# Designing a minibinder against a Paenibacillus phage head-tail adaptor

The target is a putative SPP1-family phage head-tail adaptor from Paenibacillus, or possibly one domain of it. The site spans strands, loops and helical segments, mixing hydrophobic side chains with charged ones.

Target sequence: MNAGKFKPIELWGNVETTNELLETDISANKIRTVWAELIPRTGAMLRGEADTIISKCTHKFKMRYGSGKDIEEDMWFVYRGQRFDIKFILNPRFKDESLEIFVEEVVR

Starting binder, 70 residues: SEEEFINRLLKEFEKAFNSGDLAKAARLLNYMYKIVKKSKDPKLLKRLIKAYAKLVDFIAKIEKEEEEQQ

In silico complex, binder last:
């Protein structure tokens, strides 16, 4: 991987806590910063189709496997104030070398 | 058994892949990989790598078609 293209990106997730009344609280927490390459998918932006999940993916995040092996689909990224929702995660050929994470940028 | 469980999950993968639910297909492969990686069964791992190649090749085809439409 080319280290010069890696950016510090925030990883976020929902955390459950239980109080003394056995009530569950769910809150969004920053989990950590991960270094990833952010790759726009220009074709997805032009198509705008809702019928396939890959057409909704505006970007790919590429990182070392060890940096993101615990990342799950219900987490999200934040970079420079912009939120990116995770759609699916690839570990190419199960080599445990890199992760390619397909995401949709939340805009409005 | 592990093989029987993986066989059922591979059937679910095929259903998801053939219906175009690529997110579910990827989640199923990743889940199976966690199981098979722990047991280190080389026969099952080989089957997972083959199924994964099918998913990756399909995604690559879509991305190539998207580039040609620009």
């Amino acid at each position: 991987m080319n280290a010069g293209k890696f950016k510090p990106i925030e990883l976020w997730g929902n955390v459950e806590t239980t109080n003394e009344l056995l009530e569950t609280d769910i809150s969004a927490n920053k989990i950590r910063t991960v270094w990833a390459e952010l790759i726009p998918r220009t074709g997805a932006m032009l198509r705008g189709e809702a019928d396939t999940i890959i057409s909704k993916c505006t970007h790919k995040f590429k990182m070392r496997y060890g940096s993101g092996k615990d990342i799950e689909e219900d987490m999200w990224f934040v970079y420079r104030g912009q939120r990116f929702d995770i759609k699916f995660i690839l570990n190419p050929r199960f080599k445990d070398e890199s992760l390619e994470i397909f995401v949709e940028e939340v805009v409005r | 058994s592990e093989e029987e469980f993986i066989n059922r999950l591979l059937k679910e993968f095929e259903k998801a892949f053939n219906s175009g639910d690529l997110a579910k297909a990827a989640r199923l492969l990743n889940y199976m990989y966690k199981i098979v990686k722990k047991s280190k069964d080389p026969k099952l791992l080989k089957r997972l790598i083959k199924a994964y190649a099918k998913l990756v090749d399909f995604i690559a085809k879509i991305e190539k078609e998207e580039e040609e439409q620009q």

Every structure and outcome here comes from computing and comparing models, with nothing measured. Each step makes one or two swaps in the parent, the best design so far, and only a favored step is carried forward.

## p.Glu63Val + p.Gln70Lys

On binder helix 3, Glu63 forms salt bridges with target Arg41 and Lys60 and rests against Phe102, while the binder's terminal Gln70 hydrogen-bonds to target Thr42 and touches Leu46. What do valine and lysine do there?

The calculation disfavors them. Val63 only grazes target Arg41, and Lys70 only grazes Thr42. Losing the salt bridges is a likely cost, though the swaps are not tested separately.

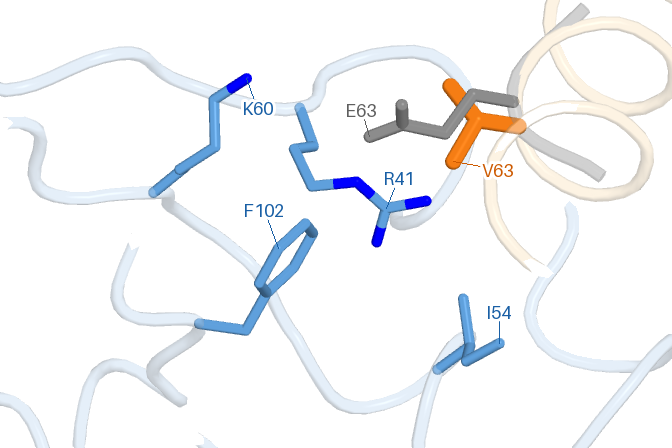
Binder p.Glu63Val, old side chain gray and new one orange, with target Arg41, Lys60 and Phe102 in blue. Only one of the repeated predictions is pictured each time, with dashes for its possible hydrogen bonds; a bond that most other predictions lack is treated as absent in the text.

## p.Ala23Val

Ala23, on binder helix 2, just reaches target Ile53, Lys87 and Phe88. How does a larger hydrophobic residue fare?

It is disfavored. Val23 does settle against target Ile53 and Lys87, and polar contacts appear elsewhere, but binder Tyr33 stops packing against target Asp96. Valine's branched side chain may suit this helix less well than alanine.

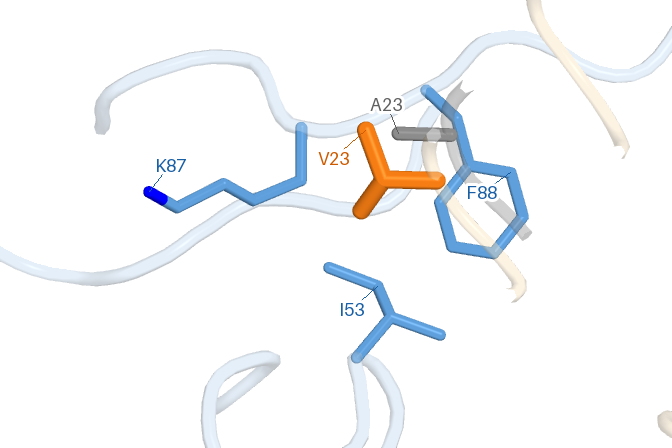
Binder p.Ala23Val beside target Ile53, Lys87 and Phe88.

## p.Ala23Asn + p.Glu66Asp

Glu66, on binder helix 3, pairs with target Arg41 and lies against Gly43. What if it shortens while the lightly engaged Ala23 turns polar?

This step is disfavored by the calculation. Asp66 keeps the salt bridge but leaves target Gly43, and Asn23 merely brushes Lys87 and Phe88. Both new residues are poorer helix formers, which may contribute.

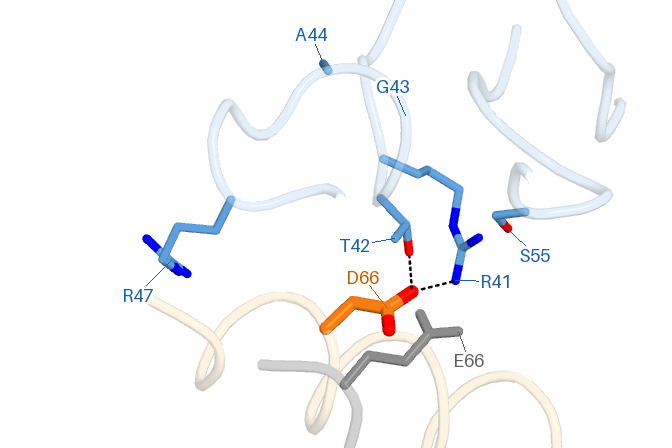
Binder p.Glu66Asp near target Arg41, Gly43 and Arg47.

## p.Ala23Val + p.Glu66Ala

What happens when valine again replaces binder Ala23, near target Ile53, and alanine replaces Glu66, the partner of target Arg41?

The pair is disfavored. Val23 contacts target Ile53, Lys87 and Phe88, while Ala66 only skims Ala44 and Met45. Since valine is already disfavored alone, the cost of the missing salt bridge is uncertain.

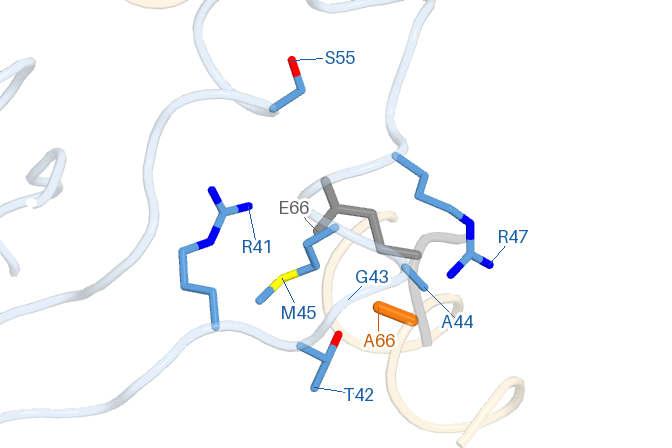
Binder p.Glu66Ala with target Arg41, Gly43, Ala44 and Met45.

## p.Asn30Ile + p.Ala53Asp

Asn30, on binder helix 2, hydrogen-bonds to the backbone of target Ile89, whereas Ala53, on helix 3, has no lasting partner. How do isoleucine and aspartate compare?

The calculation disfavors the combination. Asp53 gains a salt bridge with target Arg93, but Ile30 hardly reaches Ile89 and its side chain cannot hydrogen-bond. That loss plausibly outweighs the gain.

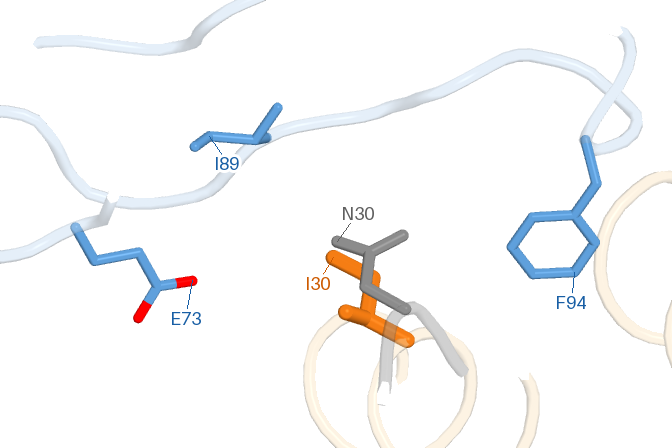
Binder p.Asn30Ile with target Glu73, Ile89 and Phe94.

## p.Leu22Phe + p.Lys37Ile

On binder helix 2, Leu22 sits against target Ile53 and Ile54, and Lys37 makes a hydrogen bond to target Tyr65 and a salt bridge with Asp96. What follows from swapping both?

The result is disfavored. Phe22 trades target Ile53 for Ala50, and Ile37 loses both polar links. Binder Tyr33 also packs less against target Asp96, and binder Glu63 ends up near the like-charged target Glu100. Any of these could contribute.

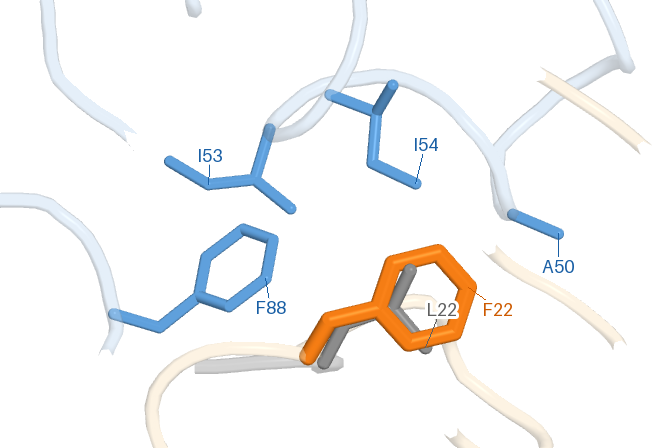
Binder p.Leu22Phe among target Ala50, Ile53, Ile54 and Phe88.

## p.Ala53Glu + p.Val56Glu

Neither Ala53 nor Val56, on binder helix 3, holds a steady contact with the target. What does placing glutamate at both do?

The calculation favors it, and this design becomes the parent. Glu56 lies along target Arg93 and forms a salt bridge with it, while Glu53 has no steady partner at this stage. The new charge pair is the likely reason, although neither swap is isolated.

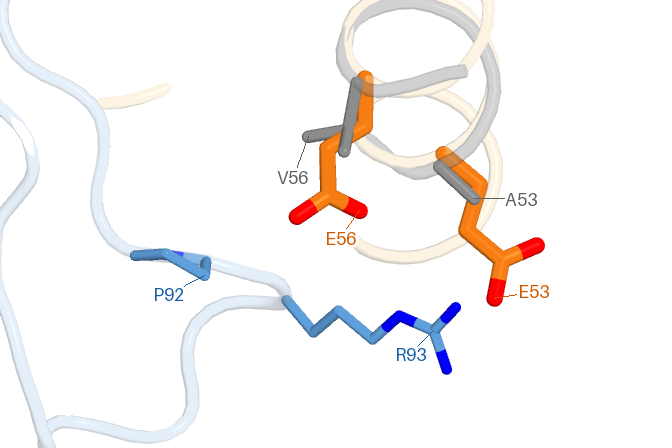
Binder p.Ala53Glu + p.Val56Glu with target Pro92 and Arg93.

## p.Glu65Leu

Glu65, on binder helix 3, makes no consistent target contact. Does leucine change anything?

The calculation is essentially indifferent, so the parent stays. Leu65 finds no partner either, which probably explains the tie.

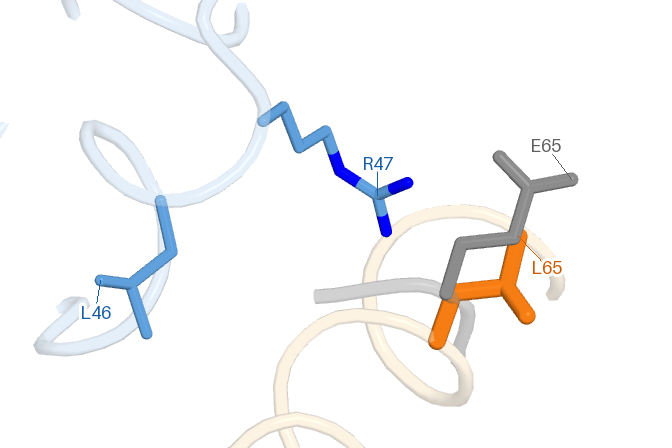
Binder p.Glu65Leu near target Leu46 and Arg47.

## p.Tyr52Phe + p.Glu66Tyr

Tyr52, on binder helix 3, lies along the target from Leu90 to Phe94 and hydrogen-bonds to the Asn91 backbone. What if it loses its hydroxyl while Glu66, paired with target Arg41, becomes tyrosine?

The step is neither favored nor disfavored. Phe52 keeps the packing without the hydrogen bond, and Tyr66 exchanges the salt bridge for contact with target Ala44. Binder Leu29 gains target Phe94, while binder Ile59 loses Leu90. Gains and losses may cancel.

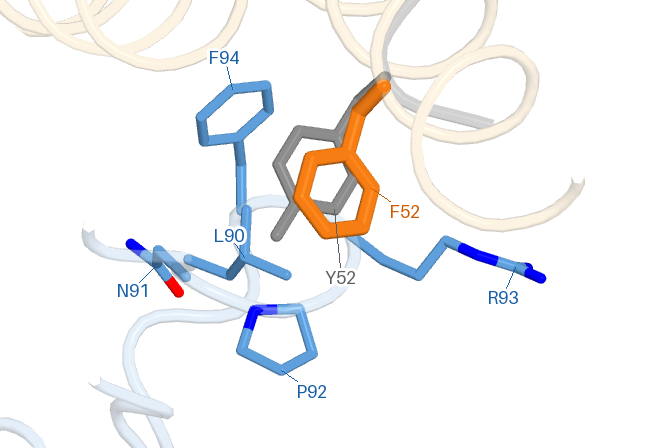
Binder p.Tyr52Phe along target Leu90, Asn91, Pro92, Arg93 and Phe94.

## p.Arg27His + p.Tyr33Lys

On binder helix 2, Arg27 leans on target Glu73, and Tyr33 touches target Phe94 and Asp96, hydrogen-bonding to Asp96 and the Phe94 backbone. How do histidine and lysine fare?

They are disfavored. Neither holds a target contact, binder Lys37 loses its bond to target Tyr65, and binder Tyr52 leaves Pro92 and Arg93. Tyr33 may organize this region, though the change at 27 could share the blame.

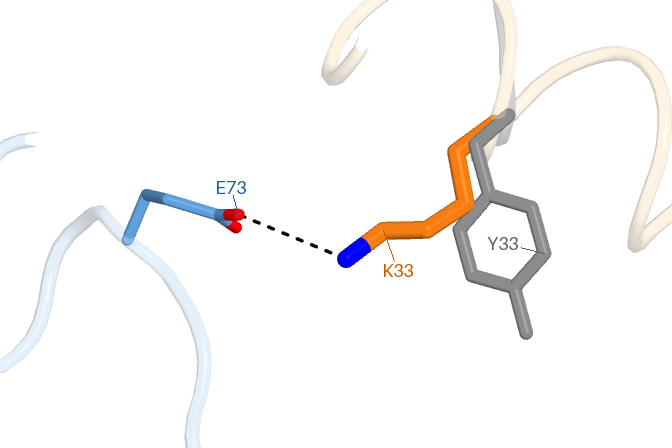
Binder p.Tyr33Lys with target Glu73, the old binder laid onto the new pose.

## p.Lys34Arg + p.Glu65Lys

Lys34, on binder helix 2, forms a salt bridge with target Glu72, while binder Glu65 is unengaged. What comes of arginine at one and a charge reversal at the other?

The design comes out about level with the parent. Neither new residue keeps a steady contact, and binder Leu22 slips off target Ile54. The bridge to Glu72 therefore seems dispensable.

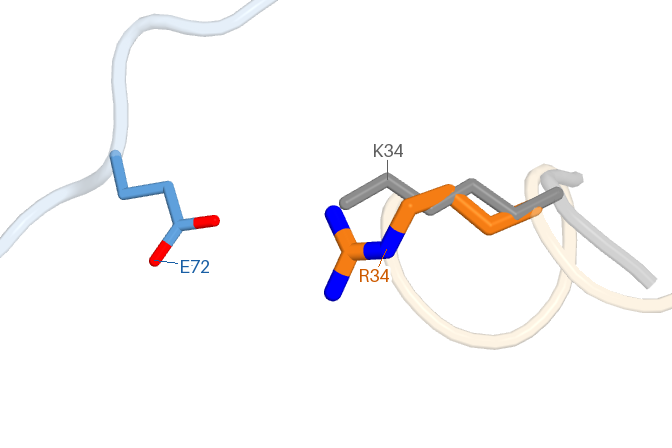
Binder p.Lys34Arg with target Glu72.

## p.Leu48Trp + p.Glu66Pro

On binder helix 3, Leu48 touches target Phe94 and Glu66 pairs with target Arg41. What do tryptophan and proline bring?

The calculation strongly disfavors them. Trp48 still meets Phe94, but Pro66 loses contact, the binder shifts on the target, and its Tyr33 loses its hydrogen bonds. Proline, lacking a backbone NH, may disrupt the helix, and tryptophan's bulk may crowd the interface.

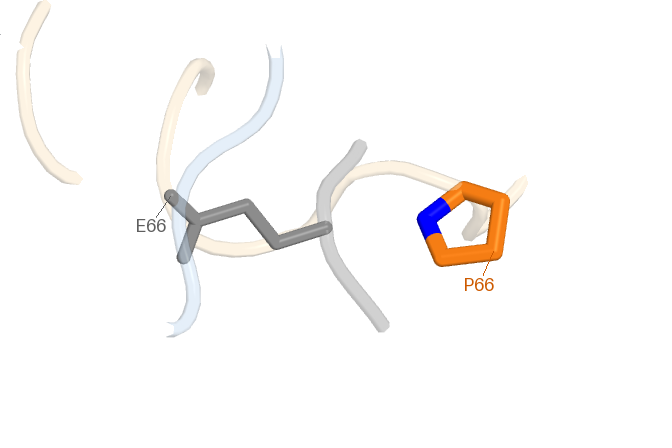
Binder p.Glu66Pro, the old binder laid onto the new pose, with no target residue near enough to draw.

## p.Glu66Asp

What if binder Glu66, still paired with target Arg41, is shortened with no accompanying swap?

Aspartate is disfavored, even though it keeps that bridge, adds one with target Arg47 and touches Gly43. The contacts do not explain this; aspartate's lower helix propensity is one possibility.

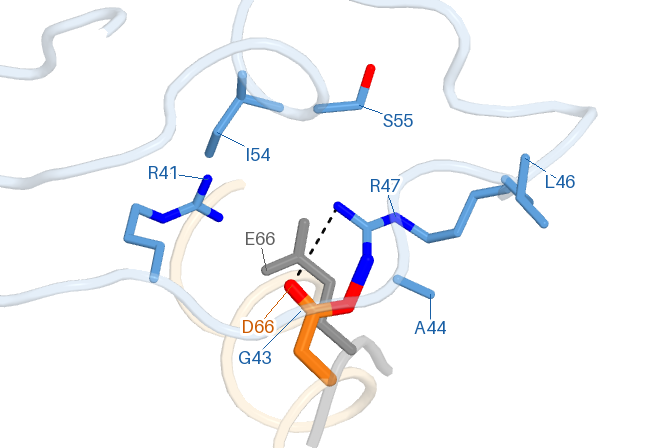
Binder p.Glu66Asp with target Arg41, Gly43 and Arg47.

## p.Leu29Gly

Leu29, on binder helix 2, makes only glancing contact with target Phe94. What does removing its side chain do?

The swap is favored by the calculation, giving a new parent. Gly29 remains marginal to the interface, but binder Ile49 now meets target Phe94, while binder Tyr52 leaves Pro92 and Arg93. The freed space may let the helices settle differently. Glycine usually destabilizes helices, and the contacts offer no firm explanation.

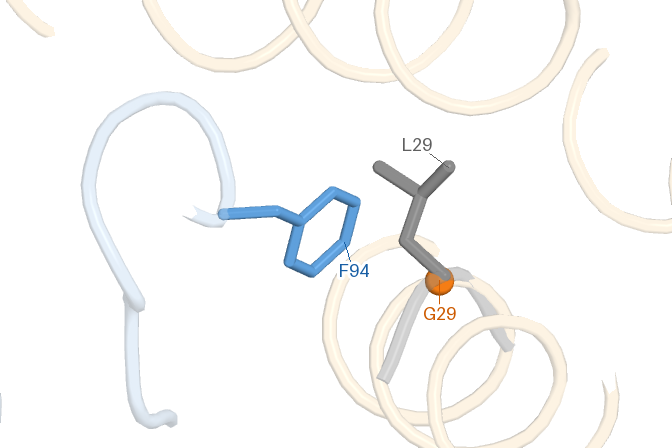
Binder p.Leu29Gly with target Phe94.

## p.Ala26Gly

Ala26, a turn earlier on the same binder helix, rests on target Phe88. How does glycine fare here?

The calculation disfavors it. Gly26 has no steady contact, and binder Glu66 comes away from target Gly43. Alanine's methyl group probably fills a useful space against the aromatic ring.

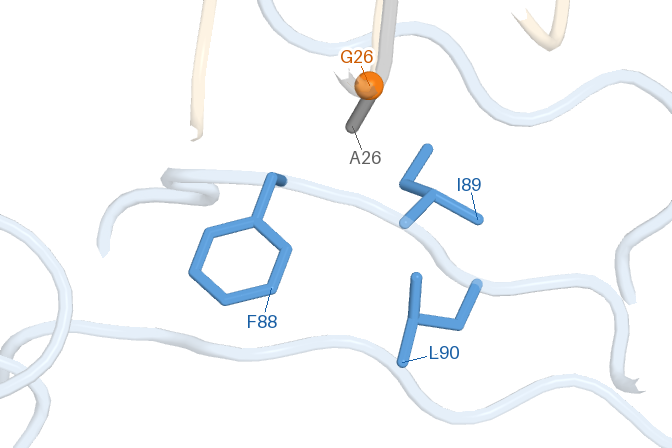
Binder p.Ala26Gly with target Phe88, Ile89 and Leu90.

## p.Gly20Leu

Gly20 lies in a binder loop with no regular target partner. What happens when it gains a leucine side chain?

The outcome is roughly neutral, and glycine stays. Leu20 reaches target Thr52, but this peripheral contact apparently adds little.

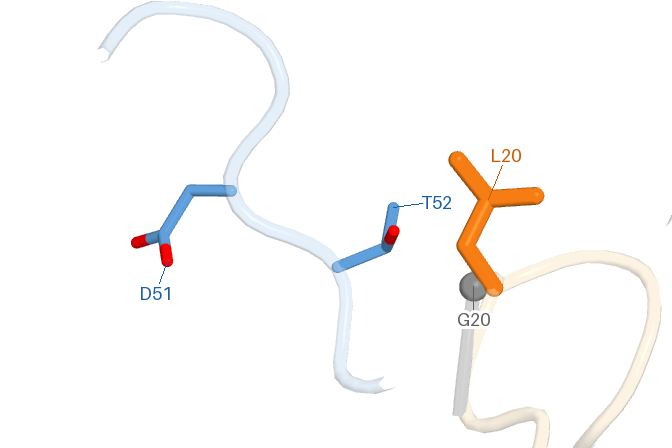
Binder p.Gly20Leu near target Asp51 and Thr52.

## p.Arg27Lys

Binder Arg27 lies against target Glu73. How does another positive residue compare?

The calculation has no real preference, so arginine remains. Lys27 keeps the same contact, suggesting that either long, basic side chain serves.

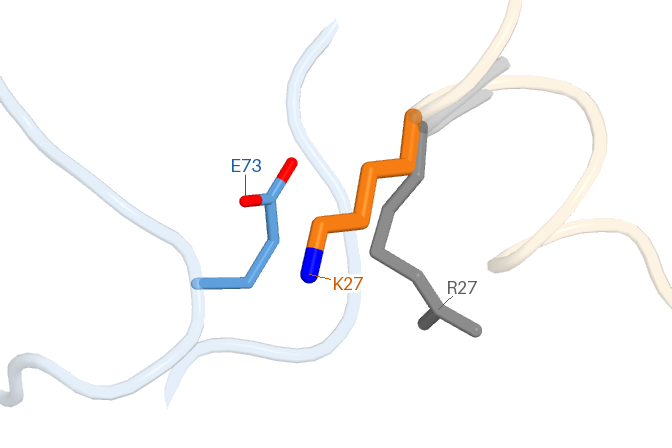
Binder p.Arg27Lys beside target Glu73.

## p.Arg27Asn + p.Tyr33Leu

What if asparagine replaces binder Arg27, against target Glu73, while leucine replaces Tyr33, which packs and hydrogen-bonds with target Phe94 and Asp96?

Together they are disfavored. Asn27 still touches Glu73 and Leu33 still touches Phe94, but the hydrogen bonds and the Asp96 contact vanish. Hydrophobic contact alone seems a poor substitute for tyrosine, although the lost charge at 27 may also matter.

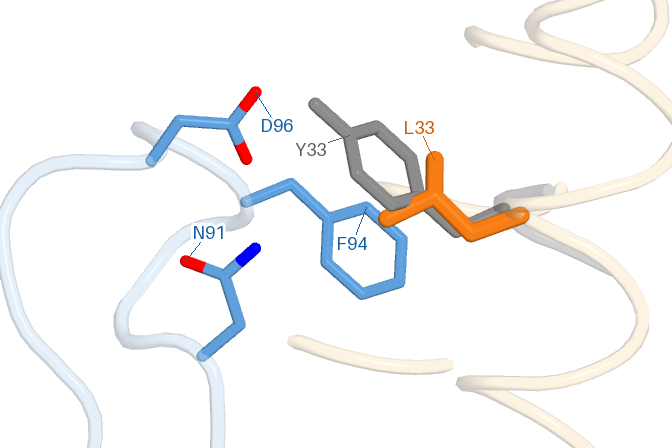
Binder p.Tyr33Leu with target Asn91, Phe94 and Asp96.

## Which design comes out best?

The best design carries p.Leu29Gly + p.Ala53Glu + p.Val56Glu. The calculation strongly favors it over the start, and its interface is predicted with confidence.

Final sequence: SEEEFINRLLKEFEKAFNSGDLAKAARLGNYMYKIVKKSKDPKLLKRLIKAYEKLEDFIAKIEKEEEEQQ

In this model, binder Glu53, Glu56 and Asp57 all form salt bridges with target Arg93. Glu56 also hydrogen-bonds to that arginine's backbone and touches target Pro92.

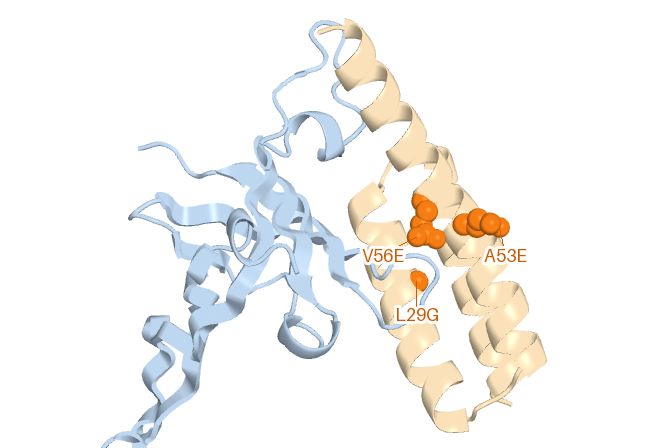
The whole final complex, target pale blue and binder pale orange, with side chains that differ from the start as orange spheres.

## What does this target want from a binder?

The predictions favor hydrophobic packing flanked by well-placed polar groups. Binder Leu22, Ala26, Ile59 and Ile62 cover the patch formed by target Ile54, Phe88, Leu90 and Phe102, while binder Leu48, Ile49 and Tyr52 gather around target Phe94. On the binder, alanine is preferred to valine at 23 and to glycine at 26, yet glycine is preferred to leucine at 29.

Along helix 2, the favored designs keep Asn30 for the backbone of target Ile89, Tyr33 for target Phe94 and Asp96, and Lys37 for target Tyr65 and Asp96. Along helix 3, they offer acids to the target's bases: Glu53 and Glu56 for Arg93, and Glu63 for Arg41 and Lys60. These preferences all rest on paired swaps, so individual contributions are inferred. At binder position 66, glutamate is favored over aspartate, though tyrosine is tolerated alongside Phe52.

The predictions argue against replacing the polar side chains at binder positions 30, 33, 37 and 63 with aliphatic ones, and most strongly against combining tryptophan at 48 with proline at 66. The swaps tried at 20, 34 and 65 change little, as does lysine at 27. Extra contacts alone do not guarantee better predicted binding.